# Nanobody edits against a Cellvibrio YopX domain-containing protein

Target, a YopX protein domain-containing protein from Cellvibrio (possibly a single domain of it): MEAGKQHKVFTSDGFPFGYFLDGRLYEYRTSTCIGYLNESGQLVDEDEILGHMDGDQIFKSDGILLNIEQ

Starting nanobody, numbered sequentially along the chain: QVQLVESGGGLVQAGGSLRLSCAASRRDDDITATAWFRQAPGKEREFVAKIRLFFGTTTYGDSVKGRFTISRDNAEYLVYLQMDSLKPEDTAVYYCAAALRYGGLRRPEDFDYWGQGTQVTVSS

Computed backbone of the complex, before any changes:
């Protein structure tokens, strides 16, 4: 993802969720940071692993949670 | 609005088990997580466990890891706290809480709905 750019983020069924900016995921509801991407490609909130990024998607082992628009 | 009601508290001997339930008065699709907190006399509320509904993850406070399990039953709009290997130090009022935000969810101020609490007493 390009530094300094907001990338829109959608749920797997296409509803607006938030945006990525500089490796951090923000939610629209509160405009707060949910978590960040670590060096292993995991989305983390402090010590909690919320999901994993692969390409344009964030997922858990049982499915795609979020899609990131490039 | 949503009301949360805890049940399942009581008196149990050390080493025993209890299962707490949290029932919501109605469905609220904006709820992102449910958590349990506890408060012993003279202490601040302590995070016990949470289950995030969208991300599907569970998190436990250090003092209860390996002994407590949080789970949910979507058909009944219920969240459970299974408490095994109970210790006298687990004696507290246990509160169910629900959040409308996704981030943080470790401090009481992160949660928007609260139950009235259920007493758990673990005797030695």

All structures and rankings here were computed from modeled interfaces, so every statement about binding is a prediction and not a measurement.

## Charged and polar positions in CDR1 and CDR2

The first candidate, D30E+R52E, ranked worse than its parent, the starting design. Binder Arg52 had formed salt bridges with target Asp45 and Glu48 and rested against Leu50, whereas glutamate put a negative charge beside those acids. In CDR1, Glu30 only grazed target Arg29, giving up the salt bridge and backbone hydrogen bond of Asp30. Binder Tyr102 also lost its backbone hydrogen bond to target Glu27, while binder Thr57 gained a hydrogen bond to target Lys60.

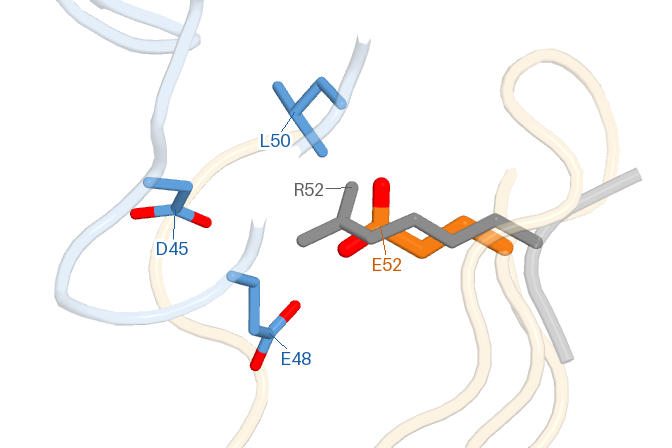
R52E beside target Asp45, Glu48 and Leu50, with the old side chain in gray, the new one in orange and target residues in blue. In every panel, a dashed line is a polar contact in that particular model; the text follows the consensus of the predictions, so the two can differ.

R52E alone also ranked worse. Glu52 again faced target Asp45 and Glu48, and the backbone hydrogen bonds from binder Asp30 to target Arg29 and from binder Tyr102 to target Glu27 disappeared. The charge reversal was therefore enough to lower the ranking, probably because it turned attraction into repulsion.

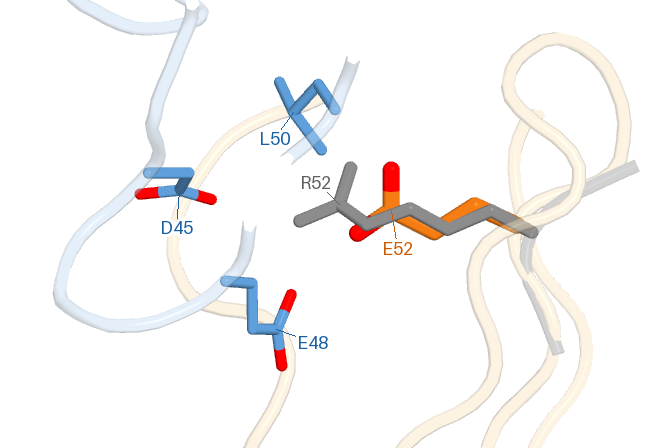
R52E as a single edit, near target Asp45, Glu48 and Leu50.

T57S left the ranking about the same. Binder Thr57 had only brushed target Glu48, Ile49, Leu50 and Lys60, while the smaller serine settled against Glu48 and hydrogen-bonded to it. The added bond brought no evident benefit, and the parent was retained.

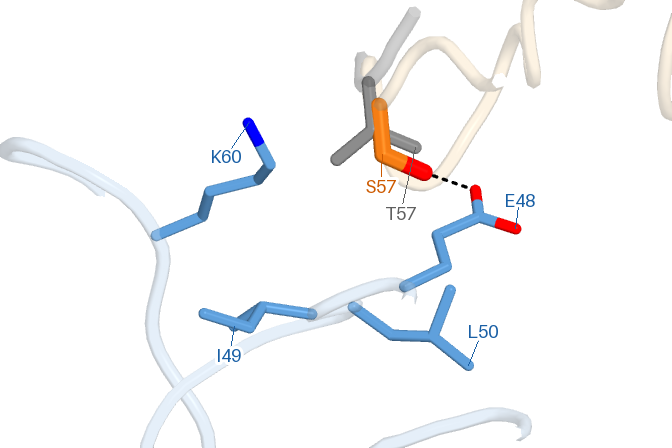
T57S with target Glu48, Ile49, Leu50 and Lys60.

## The hydrophobic patch and its borders

The candidate F55V+L100F ranked far worse and could not be placed reliably on the target. In the parent, binder Phe55 lay against target Ile34, Leu50 and Leu65, and binder Leu100 made a backbone hydrogen bond to target Arg29. Valine may have been too short for that hydrophobic patch, or Phe100 too bulky for its position, but the pair could not separate these possibilities.

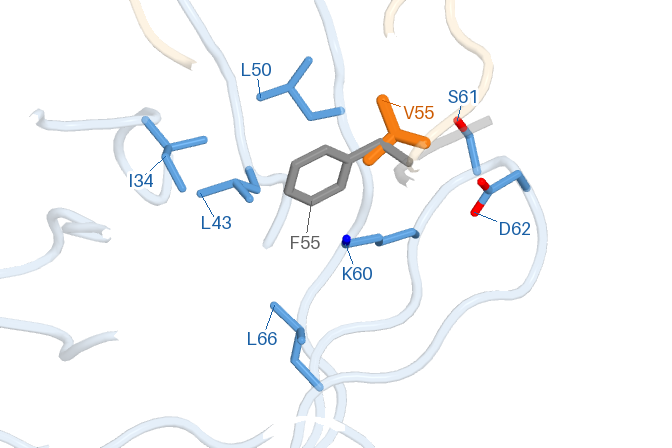
F55V among target residues including Ile34, Leu43, Leu50 and Leu66.

R52T+G103Y likewise ranked far worse, with no dependable binding pose. Threonine removed the positive charge that had paired with target Asp45 and Glu48. Tyrosine put a large ring where binder Gly103 had come close enough to target Glu27 for a backbone hydrogen bond. Lost charge pairing and crowding were both plausible causes.

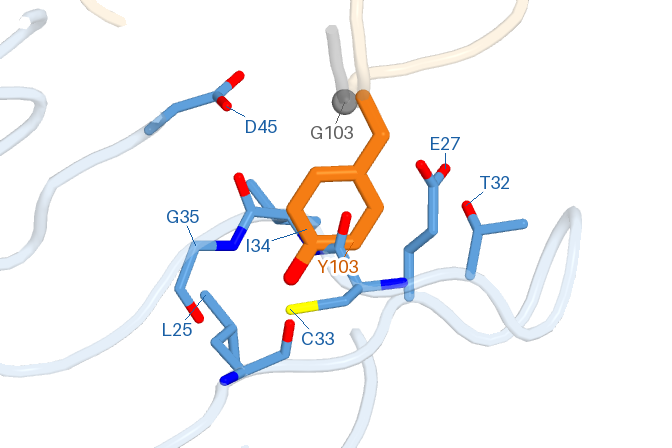
G103Y, with the variant laid onto the parent's pose, near target residues including Glu27, Cys33, Ile34 and Asp45.

With T57H+L100V, the ranking was essentially unchanged. Binder His57 reached further than threonine, lying against target Glu48 and Leu50 and hydrogen-bonding to the backbone of Ile49. Binder Val100 kept the backbone hydrogen bond to target Arg29, an interaction that needs no particular side chain. Binder Phe55 gained contact with target Leu43, while binder Tyr102 lost its backbone bond to target Glu27. These shifts may have offset one another, and neither edit was kept.

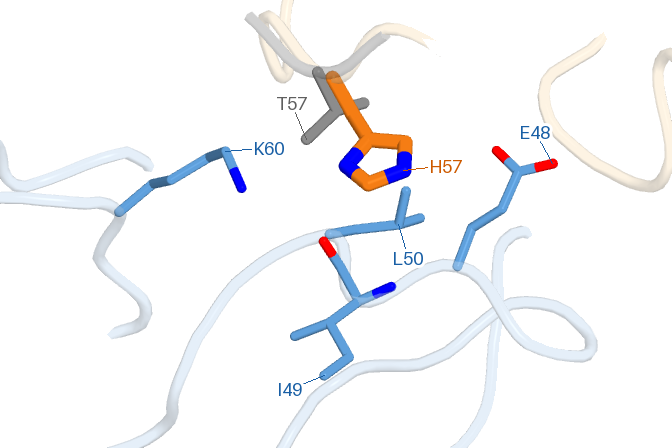
T57H next to target Glu48, Ile49, Leu50 and Lys60.

D30S ranked level with the parent. Serine gave up the salt bridge and backbone hydrogen bond to target Arg29 and remained only in marginal contact with it. The ion pair apparently contributed little, as is common when charged groups stay exposed to water. Binder Asp30 stayed in place.

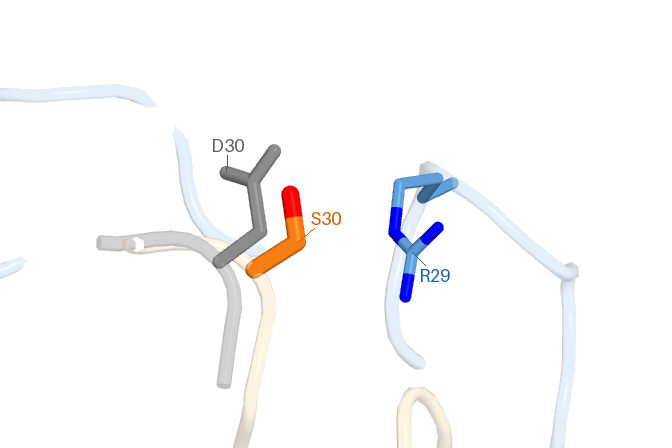
D30S beside target Arg29.

F55L on its own ranked far worse. The packing of binder Phe55 against target Ile34, Leu50 and Leu65 gave way to a model with no trustworthy pose. Because leucine is also hydrophobic, the result suggested that this patch needed the reach and broad, flat face of an aromatic ring.

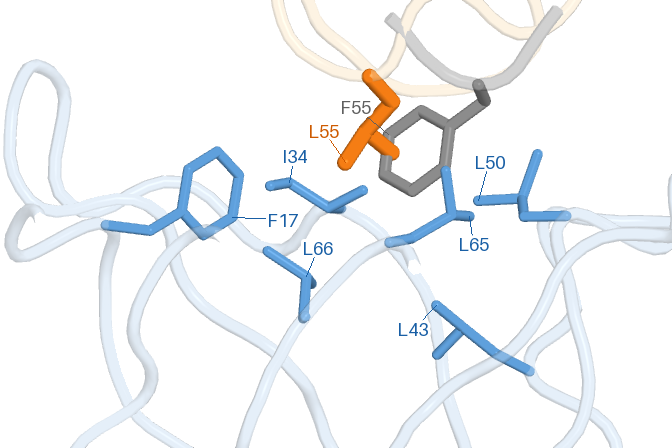
F55L at the patch of target Phe17, Ile34, Leu43, Leu50, Leu65 and Leu66.

## CDR3 and the neighboring loops

Y102W+F111Y ranked better and became the parent. Binder Trp102 lay against target Phe17, Glu27 and Ile34, as tyrosine had, though without the backbone hydrogen bond to Glu27. Binder residue 111 had no persistent target contact before or after. Elsewhere, binder Phe55 picked up target Leu43, and binder Asp30 lost its backbone bond to target Arg29. The larger indole ring may have covered the site more fully, although an indirect contribution from Tyr111 could not be excluded.

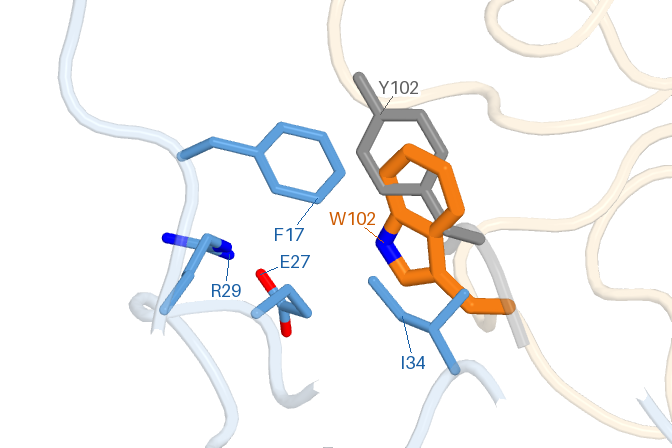
Y102W against target Phe17, Glu27, Arg29 and Ile34.

F55I+T57R ranked far worse than this new parent and yielded no reliable pose. Binder Phe55 had been packed against target Ile34, Leu43, Leu50 and Leu65, with a backbone hydrogen bond to Lys60. Binder Thr57 had hydrogen-bonded to target Glu48 and leaned on Leu50. Loss of the aromatic ring fitted the earlier leucine result, but a long, positive Arg57 near target Lys60 might also have interfered.

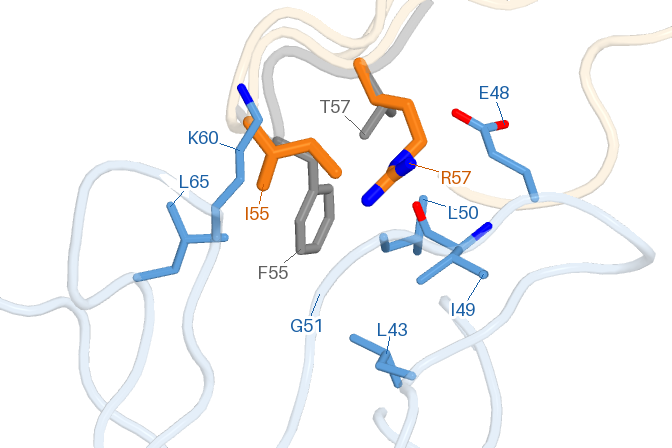
F55I+T57R, with the variant laid onto the parent's pose, near target residues including Leu43, Glu48, Leu50, Lys60 and Leu65.

D29P made no appreciable difference to the ranking and was not adopted. Neither aspartate nor proline at this binder position held a lasting contact with the target, so CDR1 appeared to tolerate both the lost charge and the stiffer backbone.

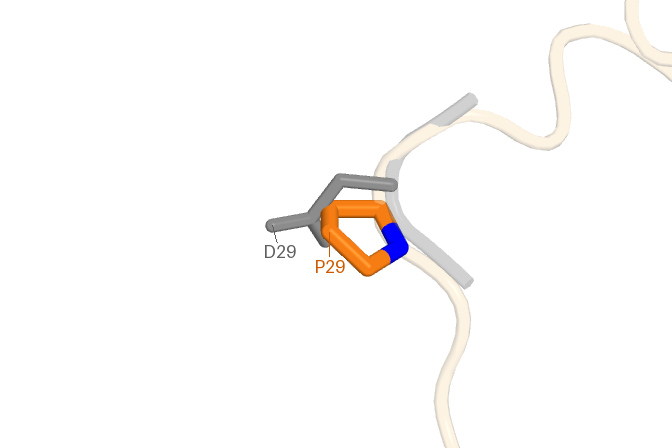
D29P, with no target residue close enough to be drawn.

W102Y+R106N ranked worse. Binder Tyr102 packed against target Phe17, Glu27 and Ile34 and recovered its backbone hydrogen bond to Glu27. Binder Arg106 had only skimmed target Glu46 and Asp47, whereas Asn106 hydrogen-bonded to Glu46, and binder Thr57 came to rest on target Lys60. The new bonds did not compensate. The result was consistent with a preference for tryptophan at 102, but removing a positive charge near an acidic surface could also have explained it.

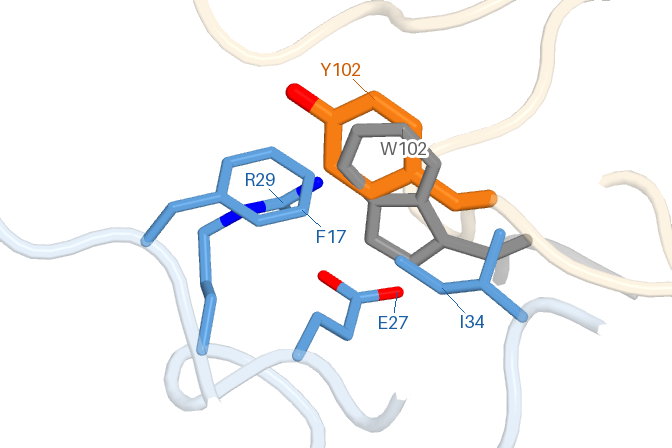
W102Y with target Phe17, Glu27, Arg29 and Ile34.

## Positions around the CDR2 and CDR3 contacts

T58R ranked better and was carried forward. Binder Thr58 had made only glancing contact with target Glu48, and Arg58 made no consistent contact at all. Its neighbors shifted, however. Binder Thr57 exchanged its hydrogen bond to target Glu48 for bonds to the Ile49 backbone and Lys60, and the packing of binder Arg52 moved from target Glu48 to Asp45. The gain may have come from this resettling of CDR2 or from longer-range attraction to the acidic target.

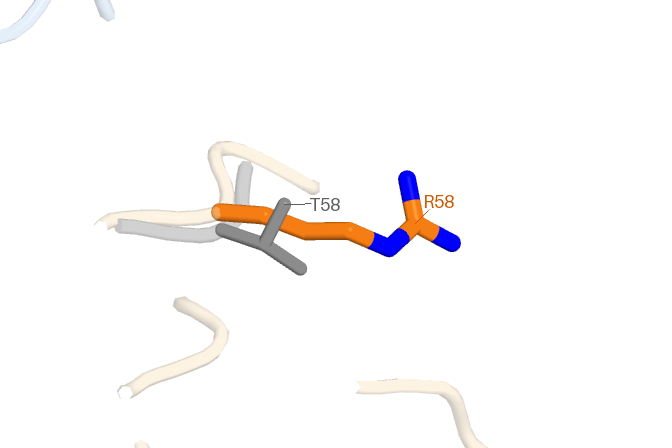
T58R, with no target residue near enough to appear.

Against that parent, F55W ranked worse. Tryptophan kept the contacts of binder Phe55 with target Ile34, Leu43 and Leu50 and extended to Leu25 and Leu66, but binder Thr57 lost its hydrogen bond to target Lys60. The penalty was milder than with the aliphatic replacements. The patch thus seemed to prefer an aromatic ring of phenylalanine's size, with the larger indole perhaps displacing the loop.

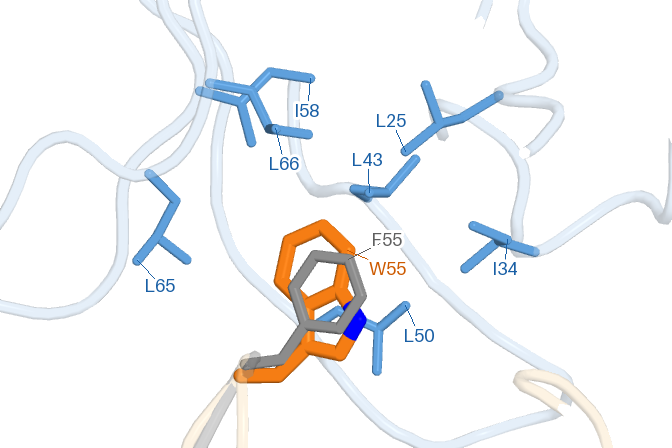
F55W among target residues including Leu25, Ile34, Leu43, Leu50 and Leu66.

The G103S candidate ranked better and replaced the parent. Binder Gly103 had by then been only lightly touching target Cys33 and Asp45, and serine added an equally faint contact with Ile34. These contacts did not explain the gain. A small side chain may have steadied CDR3 while avoiding the crowding suspected for tyrosine.

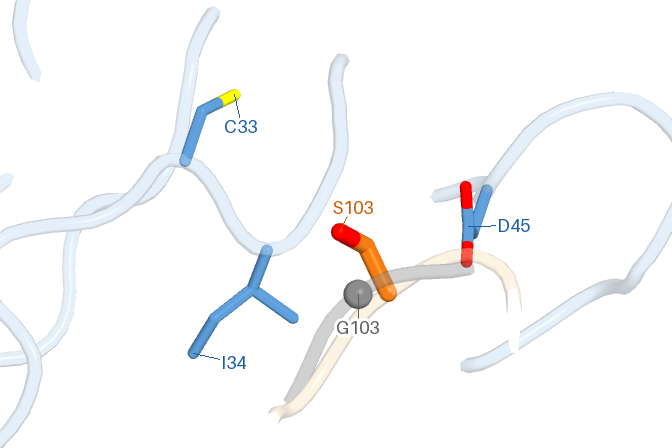
G103S near target Cys33, Ile34 and Asp45.

F54W ranked far worse. Binder Phe54 had packed against target Thr11, Phe17, Leu65 and Leu66. Tryptophan kept these partners except Leu65, which binder Phe55 contacted instead. The contact changes were modest for so large a drop, though they hinted that the bulkier ring altered how the adjacent aromatics sat on the target.

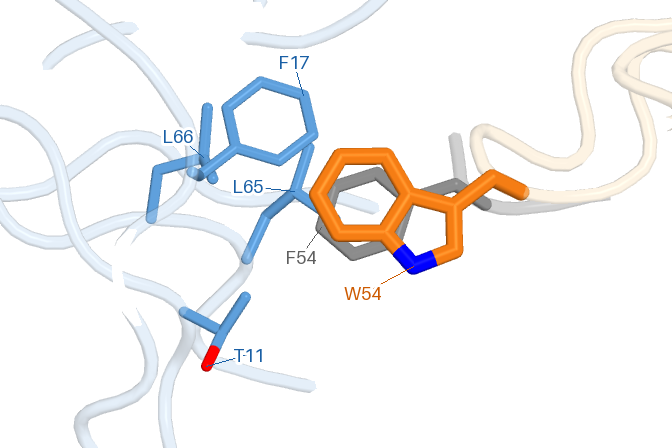
F54W with target Thr11, Phe17, Leu65 and Leu66.

## The resulting interface

The best design carried T58R+Y102W+G103S+F111Y. It ranked far better than the starting nanobody, and its interface was predicted with confidence.

Final sequence: QVQLVESGGGLVQAGGSLRLSCAASRRDDDITATAWFRQAPGKEREFVAKIRLFFGTRTYGDSVKGRFTISRDNAEYLVYLQMDSLKPEDTAVYYCAAALRWSGLRRPEDYDYWGQGTQVTVSS

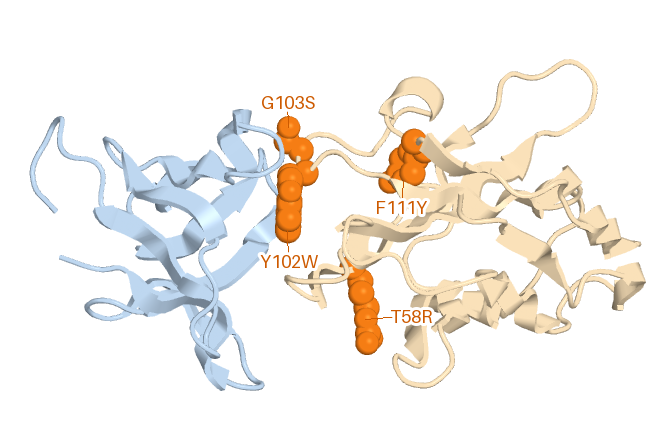
The final complex, with the target in pale blue, the binder in pale orange and side chains that differ from the start as orange spheres.

The predictions favored aromatic side chains over the target's hydrophobic strands. Binder Phe54 covered target Thr11, Phe17, Leu65 and Leu66, and binder Phe55 covered target Ile34, Leu43 and Leu50. Binder Trp102, introduced together with Tyr111, lay on target Phe17, Glu27 and Ile34 and hydrogen-bonded to Glu27.

Beside this core, the models favored positive charge facing the target's acids. Binder Arg52 paired with target Asp45 and Glu48, binder Lys50 with target Glu48, and binder Arg106 with target Asp47 and Glu48, although only position 52 was edited alone. Arginine at binder position 58 and a small serine at 103 each improved the ranking with little or no direct contact, while positions 29, 30 and 57 tolerated some substitutions.

The predictions argued against an acid at binder position 52, an aliphatic side chain at 55, and tryptophan at either 54 or 55. Bulky residues at 100 and 103 remained suspect, having been tried only alongside other edits. Against this target, the models favored rings of the appropriate size and complementary charge over simply adding contacts.